# Designing a minibinder against a PemK/MazF family toxin

The target is a PemK/MazF family toxin from Leucobacter, part of a type II toxin-antitoxin system.

Target sequence: MRGSADERTSPGRLGADATRDLTAAGIRRLRFDYAPHPDGDPDPGEVVWTWVPYVENDGRGKDRPVLIVARIDAETVAGCYLSTKHREGFVSVGTGGWDSQGRESFLSPERVLRISHAGMRREGHEIDRDRFVSAARAIAGRHGMRG

The starting binder has 70 residues and four helices: SEERDQRLILEFLRENRDDPERDFLQDYYRSALRALASGETAEEFIEREKPSEEERRFLRRLYEFVRRNL

A model of the two together, with the target as the first chain:
Amino acid sequence: MRGSADERTSPGRLGADATRDLTAAGIRRLRFDYAPHPDGDPDPGEVVWTWVPYVENDGRGKDRPVLIVARIDAETVAGCYLSTKHREGFVSVGTGGWDSQGRESFLSPERVLRISHAGMRREGHEIDRDRFVSAARAIAGRHGMRG
Amino acid sequence: SEERDQRLILEFLRENRDDPERDFLQDYYRSALRALASGETAEEFIEREKPSEEERRFLRRLYEFVRRNL
Repeated sequence: MRGSADERTSPGRLGADATRDLTAAGIRRLRFDYAPHPDGDPDPGEVVWTWVPYVENDGRGKDRPVLIVARIDAETVAGCYLSTKHREGFVSVGTGGWDSQGRESFLSPERVLRISHAGMRREGHEIDRDRFVSAARAIAGRHGMRG
Repeated sequence: SEERDQRLILEFLRENRDDPERDFLQDYYRSALRALASGETAEEFIEREKPSEEERRFLRRLYEFVRRNL
């Protein structure tokens, strides 16, 4: 049985399905298309859980909720993690089941992660289109994308 | 330069890997890079972002670390 917050059982921590940061070129190739589909593949607009490595890349990290913002290919997506702390440039995505304390969550647009379908845990959470559009604009602005 | 500032932030994080406040820089990473690149002082950062007392002390240690390594 897989623990939902356990570091050793967080999907995307190790191996071929490990979550990692996209390159700048990879980020610029993304298209942000809101397309949640409850019974299909993980799609833009869905909130999933994956291992997010620390920026210093020391083998440590945290299991975090991540908003899927783009499809990369048939088995991988791009996403930005959510935080309960509001920072300059973060964008509110409201509240949802991904936070057991019901706190407001904010998307961090600065790190765009590559997440394999096999490297995530899904619980069916989604954000609405307006919040997704705001998040996409923040990501595009942070990375110098025209849209 | 942004590359230098990024290297110093990462070095600081590695030197403070057991500090309970290190998660602060995971969430502030890009804000800290912009602040350092623009010459923003620690006090200006604090006024804008209003971090907790523990986060302020950690931020000031980051600024001191960067200053020592110029």

The site on the target is made mostly of loops, which carry Tyr54, Val55, Glu56, Arg60, Arg87, Glu88, Phe90, Glu110 and Arg111. Strands supply Lys62, Arg64, Tyr81 and Ser83, and a helix adds Arg142.

All structures and binding outcomes here come from computation, and none has been measured. Each variant is made from the best design so far, the incumbent, and compared with it.

## Charged residues across the binder's face

What happens when the binder takes Arg17→Trp in its first loop, Arg34→Leu in helix 2 and Arg48→Ile in helix 3?

Predicted affinity falls sharply. In the starting design, Arg17 forms a salt bridge with target Asp58, Arg34 pairs with target Glu88 and Glu110, and Arg48 only grazes Glu88. The variant cannot be placed on the target with confidence. Hydrophobic side chains cannot make those salt bridges, a plausible cause, though no single mutation can be blamed.

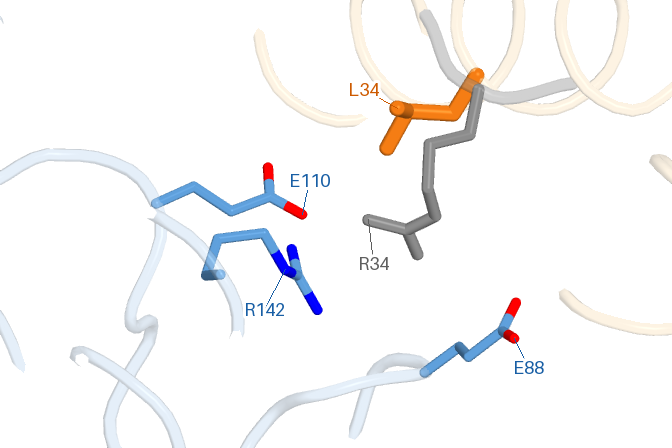
Arg34→Leu is overlaid on the earlier pose near target Glu88, Glu110 and Arg142, with the old side chain gray, the new one orange and target residues blue. Dashes in these pictures mark polar contacts in a single prediction; only those that persist from model to model count as bonds in the text.

How does Asp27→His, in the binder's helix 2, fare?

It is predicted to be strongly deleterious. Asp27 forms salt bridges with two target arginines, Arg64 and Arg87, and with histidine there is no reliable pose. A larger, mostly uncharged ring is probably a poor substitute for a compact carboxylate between two positive charges.

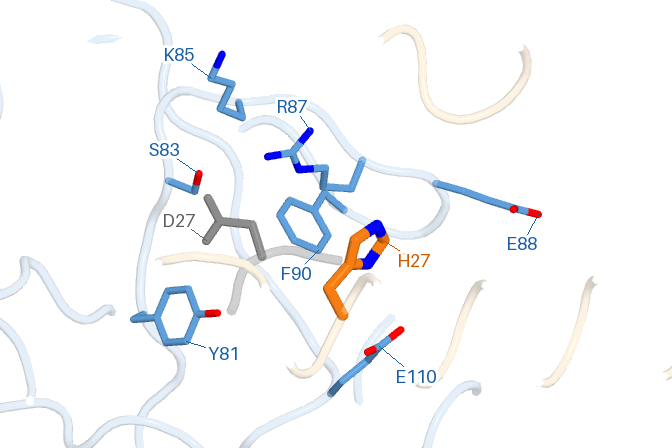
Asp27→His is overlaid on the earlier pose, with target Tyr81, Ser83, Arg87 and Phe90 among the residues drawn.

## Helices 1 and 4

What does Leu13→Asn do in the binder's helix 1?

This variant ranks far lower. Leu13 rests against target Glu56, whereas the asparagine version finds no convincing placement. Even a charged residue such as glutamate has nonpolar carbons to pack against, and a short polar amide may cover them poorly.

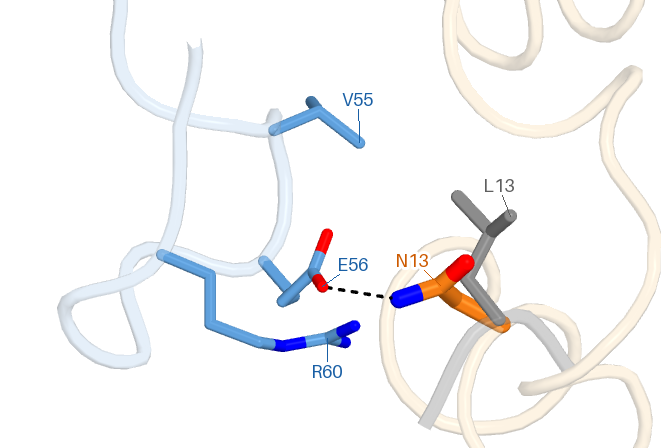
Leu13→Asn is shown beside target Val55, Glu56 and Arg60.

What follows from Glu64→Arg in the binder's helix 4?

The predicted effect is positive, and the variant becomes the incumbent. Neither side chain touches the target consistently. Elsewhere, binder Ser31 gains a backbone hydrogen bond to target Glu110, and binder Arg17 no longer lies close to the like charge of target Arg60. Any benefit seems indirect, since contacts at the mutated position do not explain it.

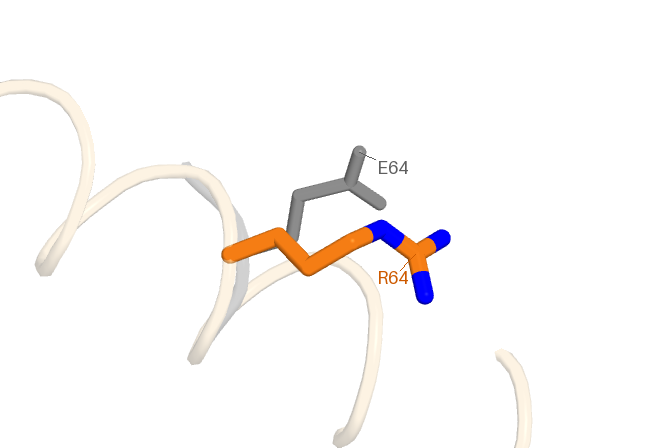
Glu64→Arg is shown with the old binder overlaid on the new pose and no target residue near enough to draw.

## Helix 2 and the residues leading into it

How do Tyr28→Ile and Arg30→Phe, both in the binder's helix 2, perform together?

The variant is predicted to bind more tightly, and both mutations are kept. Tyr28 lies against target Arg87 and hydrogen-bonds to the backbone of Glu88, while Ile28 has no lasting contact. Arg30 touches target Glu110 and His143, whereas Phe30 packs against Glu110 and Arg111. Binder Arg48 also gains a salt bridge with target Glu88, although the Ser31 bond disappears and Arg17 again nears Arg60. An aromatic ring may suit the long side chains of Glu110 and Arg111, but the two mutations cannot be credited separately.

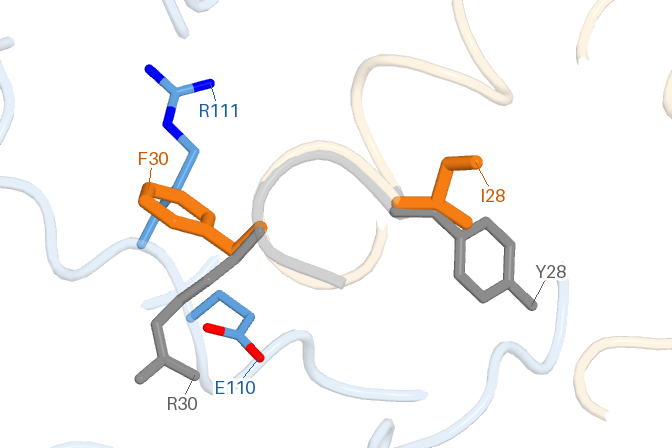
Arg30→Phe and Tyr28→Ile are shown with target Glu110 and Arg111, the old binder overlaid on the new pose.

What about Leu13→Asp in the binder's helix 1 with Gln26→Phe in helix 2?

The predicted effect is strongly negative. Gln26 packs against target Tyr54 and hydrogen-bonds to Glu56 and the backbone of Val55, and Leu13 leans on Glu56. The variant has no dependable pose. Phenylalanine cannot make those side-chain bonds, and aspartate would put a negative charge beside Glu56, so either could be responsible.

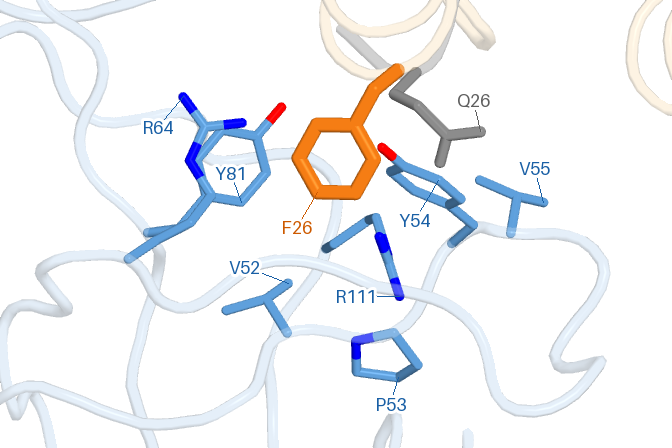
Gln26→Phe is shown among target residues including Tyr54, Val55, Tyr81 and Arg111.

Where does the binder rank with Arg17→Val in the loop and Arg22→Trp in helix 2?

It ranks much lower. Arg17 packs against target Arg60 and hydrogen-bonds to it through the backbone, while Arg22 lies on target Tyr54. Both sit near Arg60's positive charge, yet removing that repulsion this way leaves the placement uncertain. Valine may be too short or tryptophan too bulky, and the pair cannot tell us which.

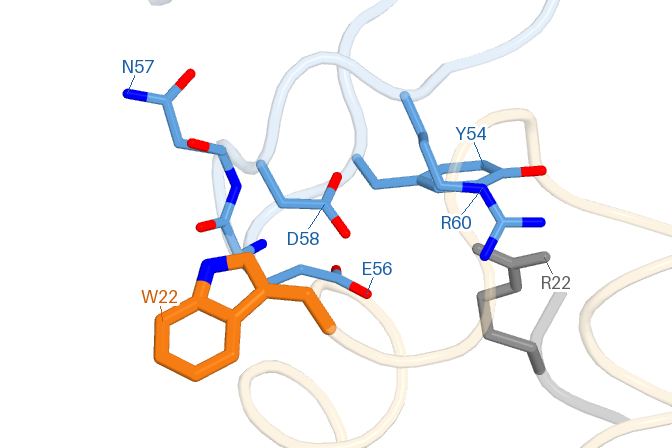
Arg22→Trp is overlaid on the earlier pose near target Tyr54, Glu56, Asp58 and Arg60.

What is the effect of Leu13→Tyr in the binder's helix 1?

It is predicted to be neutral, so the incumbent stands. Tyrosine keeps leucine's packing on target Glu56 and also reaches Val55. Set beside the asparagine result, this suggests that the position needs substantial nonpolar surface, which either a branched chain or a ring can supply.

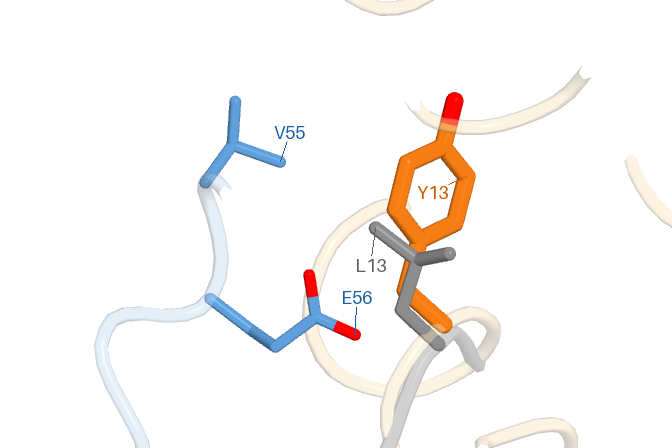
Leu13→Tyr is shown against target Val55 and Glu56.

How does the binder respond to Tyr29→Asn in helix 2?

Predicted affinity falls steeply. Tyr29 packs against target Val55, which the shorter asparagine hardly reaches. Valine has no side-chain hydrogen bonds to offer, so the likely cost is lost hydrophobic cover.

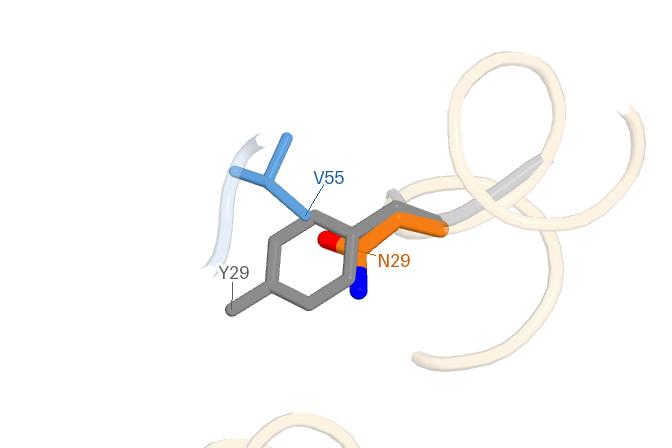
Tyr29→Asn is shown next to target Val55.

And with Gln26→Lys, in the same binder helix?

The variant is predicted to bind far more weakly. Glutamine's contacts with target Tyr54, Val55 and Glu56 give way to an unresolved pose. Lysine might seem a natural partner for Glu56, but it cannot both donate and accept hydrogen bonds as an amide does, and target Arg111 is nearby. This spot appears to need a particular polar geometry.

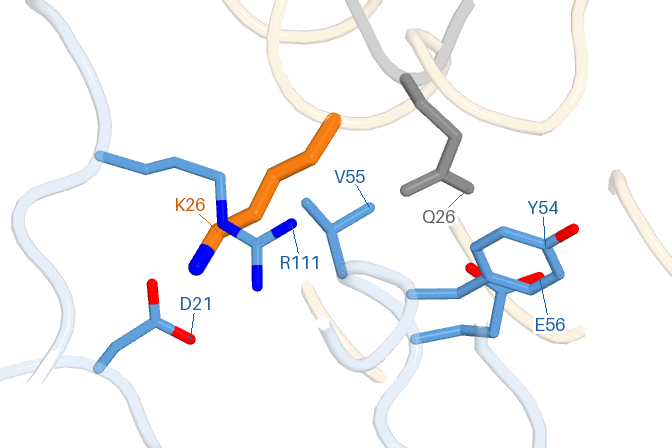
Gln26→Lys is overlaid on the earlier pose with target Tyr54, Val55, Glu56 and Arg111.

What comes of Asp18→Arg in the binder's first loop?

Predicted affinity is essentially unchanged, and the mutation is not kept. Asp18 forms a salt bridge with target Arg60, while Arg18 makes no persistent contact. That bridge apparently contributes little, as is common for charge pairs exposed to water.

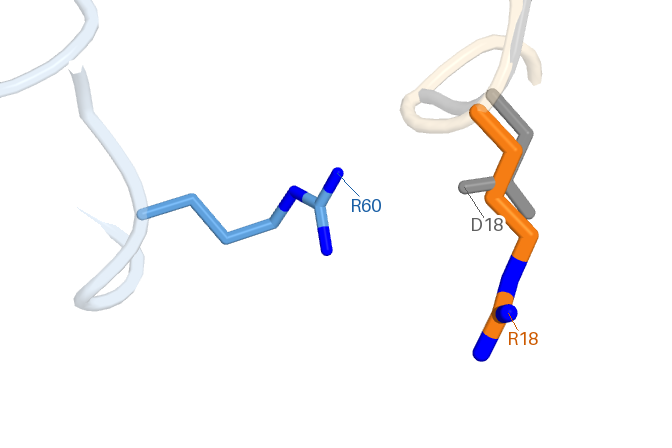
Asp18→Arg is shown near target Arg60.

What happens when Leu13→Arg in the binder's helix 1 joins Gln26→Ile and Arg34→Trp in helix 2?

The combination is predicted to be highly deleterious. It replaces the leucine on target Glu56, the glutamine bonded to Val55 and Glu56, and the arginine paired with Glu110, and no trustworthy pose remains. Losing the amide at position 26 fits the lysine and phenylalanine results, but the other two mutations may also contribute.

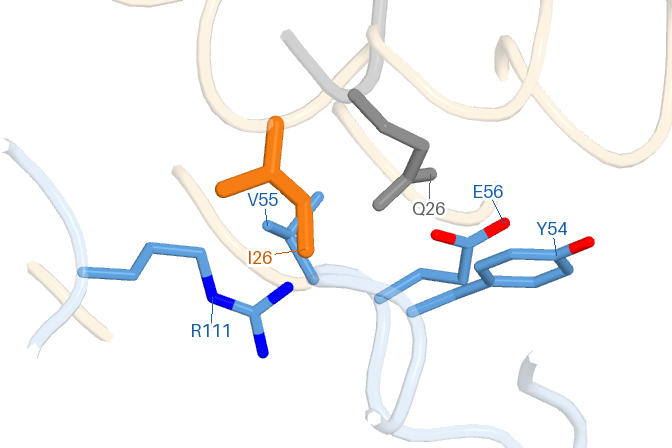
Gln26→Ile is overlaid on the earlier pose beside target Tyr54, Val55, Glu56 and Arg111.

How does the binder fare with Asp5→Leu and Leu13→Tyr in helix 1, plus Arg22→Gln in helix 2?

Predicted affinity rises markedly, and all three pass into the new incumbent. Position 5 has no regular target contact before or after, and Tyr13 again adds packing on target Val55. Gln22 keeps arginine's packing on target Tyr54 but trades a like-charge encounter with Arg60 for a hydrogen bond to it. Binder Asp18 loses its bridge to Arg60.

Because Leu13→Tyr alone is neutral, the gain probably involves the other mutations. Gln22 offers the clearest chemical explanation, although no variant isolates it.

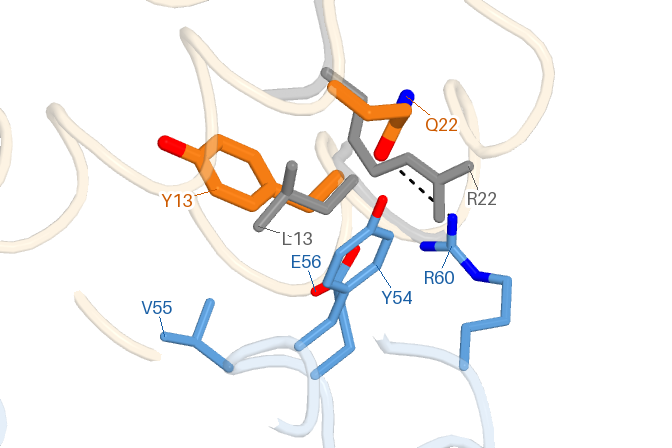
Arg22→Gln and Leu13→Tyr are shown with target Tyr54, Val55, Glu56 and Arg60.

## Contacts around the target's basic residues

What does Phe24→Gln do in the binder's helix 2?

The variant ranks lower. Phe24 packs against target Arg87, whereas glutamine touches Lys85 instead. Some neighbors gain contacts, including binder Ile28 with Arg87, but binder Leu10 loses its packing on target Glu56 and Tyr13 its packing on Val55. The ring may suit arginine's flat, charged end and help keep the binder seated.

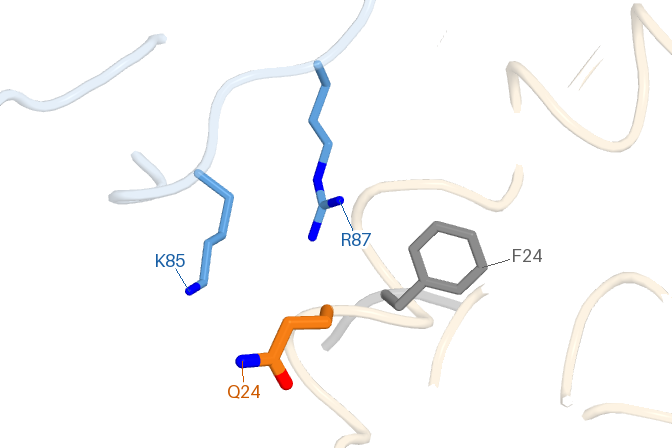
Phe24→Gln is shown beside target Lys85 and Arg87.

What is the outcome of Gln22→Asn and Gln26→Glu in the binder's helix 2, with Glu55→Asp in helix 4?

The predicted effect is negative. Asn22 loses glutamine's contacts with target Tyr54 and Arg60, and binder Asp55 scarcely reaches target Arg87, with which Glu55 forms a salt bridge. Glu26 keeps a hydrogen bond to the target's Val55 backbone and gains a bridge to Arg111, but now faces Glu56 with a like charge. Binder Asp27 also loses its bridge to target Arg64. Shortened reach and repulsion could both matter, and their shares are unknown.

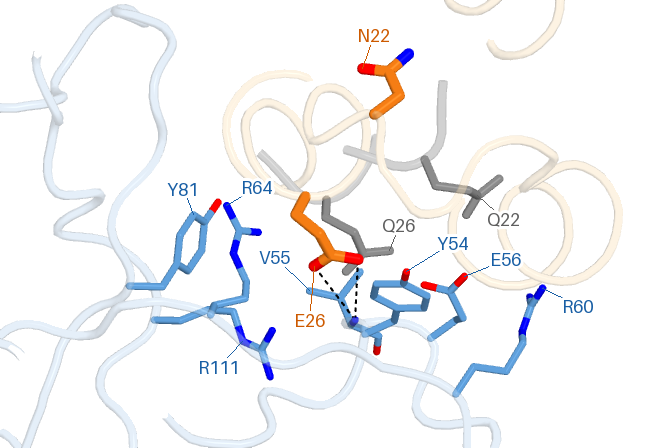
Gln26→Glu and Gln22→Asn are shown with target residues including Tyr54, Glu56, Arg60 and Arg111.

How does Asp23→Tyr, in the binder's helix 2, compare?

It is predicted to bind more weakly. Asp23 forms a salt bridge with target Lys62, while tyrosine packs against that lysine and hydrogen-bonds to it. The charge pair seems to be worth more here than the neutral contacts replacing it.

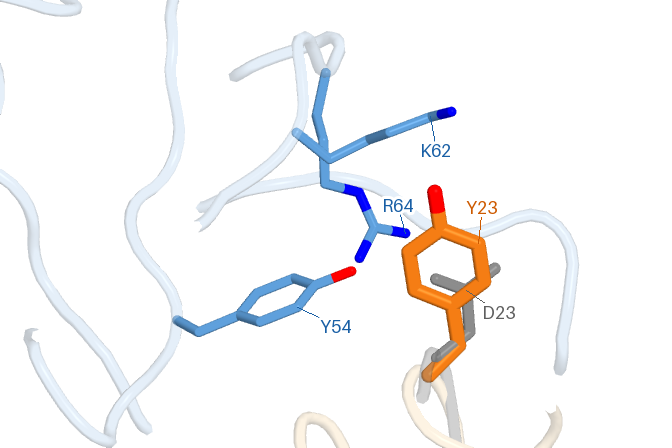
Asp23→Tyr is shown near target Tyr54, Lys62 and Arg64.

## The whole interface

The best design carries Asp5→Leu, Leu13→Tyr, Arg22→Gln, Tyr28→Ile, Arg30→Phe and Glu64→Arg. It ranks far higher than the start, and its interface is predicted with confidence.

Final sequence: SEERLQRLILEFYRENRDDPEQDFLQDIYFSALRALASGETAEEFIEREKPSEEERRFLRRLYRFVRRNL

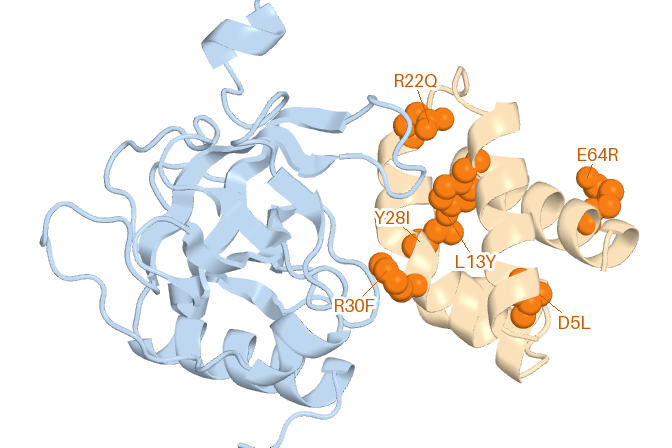
The final complex shows the target in pale blue, the binder in pale orange and the side chains that differ from the start as orange spheres.

## What this target wants from a binder

At the target loop containing Tyr54, Val55 and Glu56, the predictions favor nonpolar cover around a well-placed amide. Binder position 13 takes leucine or tyrosine, Tyr29 covers Val55 alongside Leu10, and Gln26 supplies hydrogen bonds. The best design also has an uncharged Gln22 reaching target Tyr54 and Arg60.

At the basic patch, they favor binder Asp27 between target Arg64 and Arg87, Asp23 opposite Lys62, and an aromatic Phe24 against Arg87. Binder Phe30 on target Glu110 and Arg111 and the salt bridges from binder Arg34, Arg48 and Glu55 complete the modelled interface, though none is tested alone. The charge at binder position 18 appears dispensable.

The predictions argue against small polar side chains at binder positions 13 and 29, against replacing Gln26 or Phe24, and against giving up either aspartate at 23 or 27. Where contacts are traded, they favor keeping the chemical match to the target residue over simply touching more of it.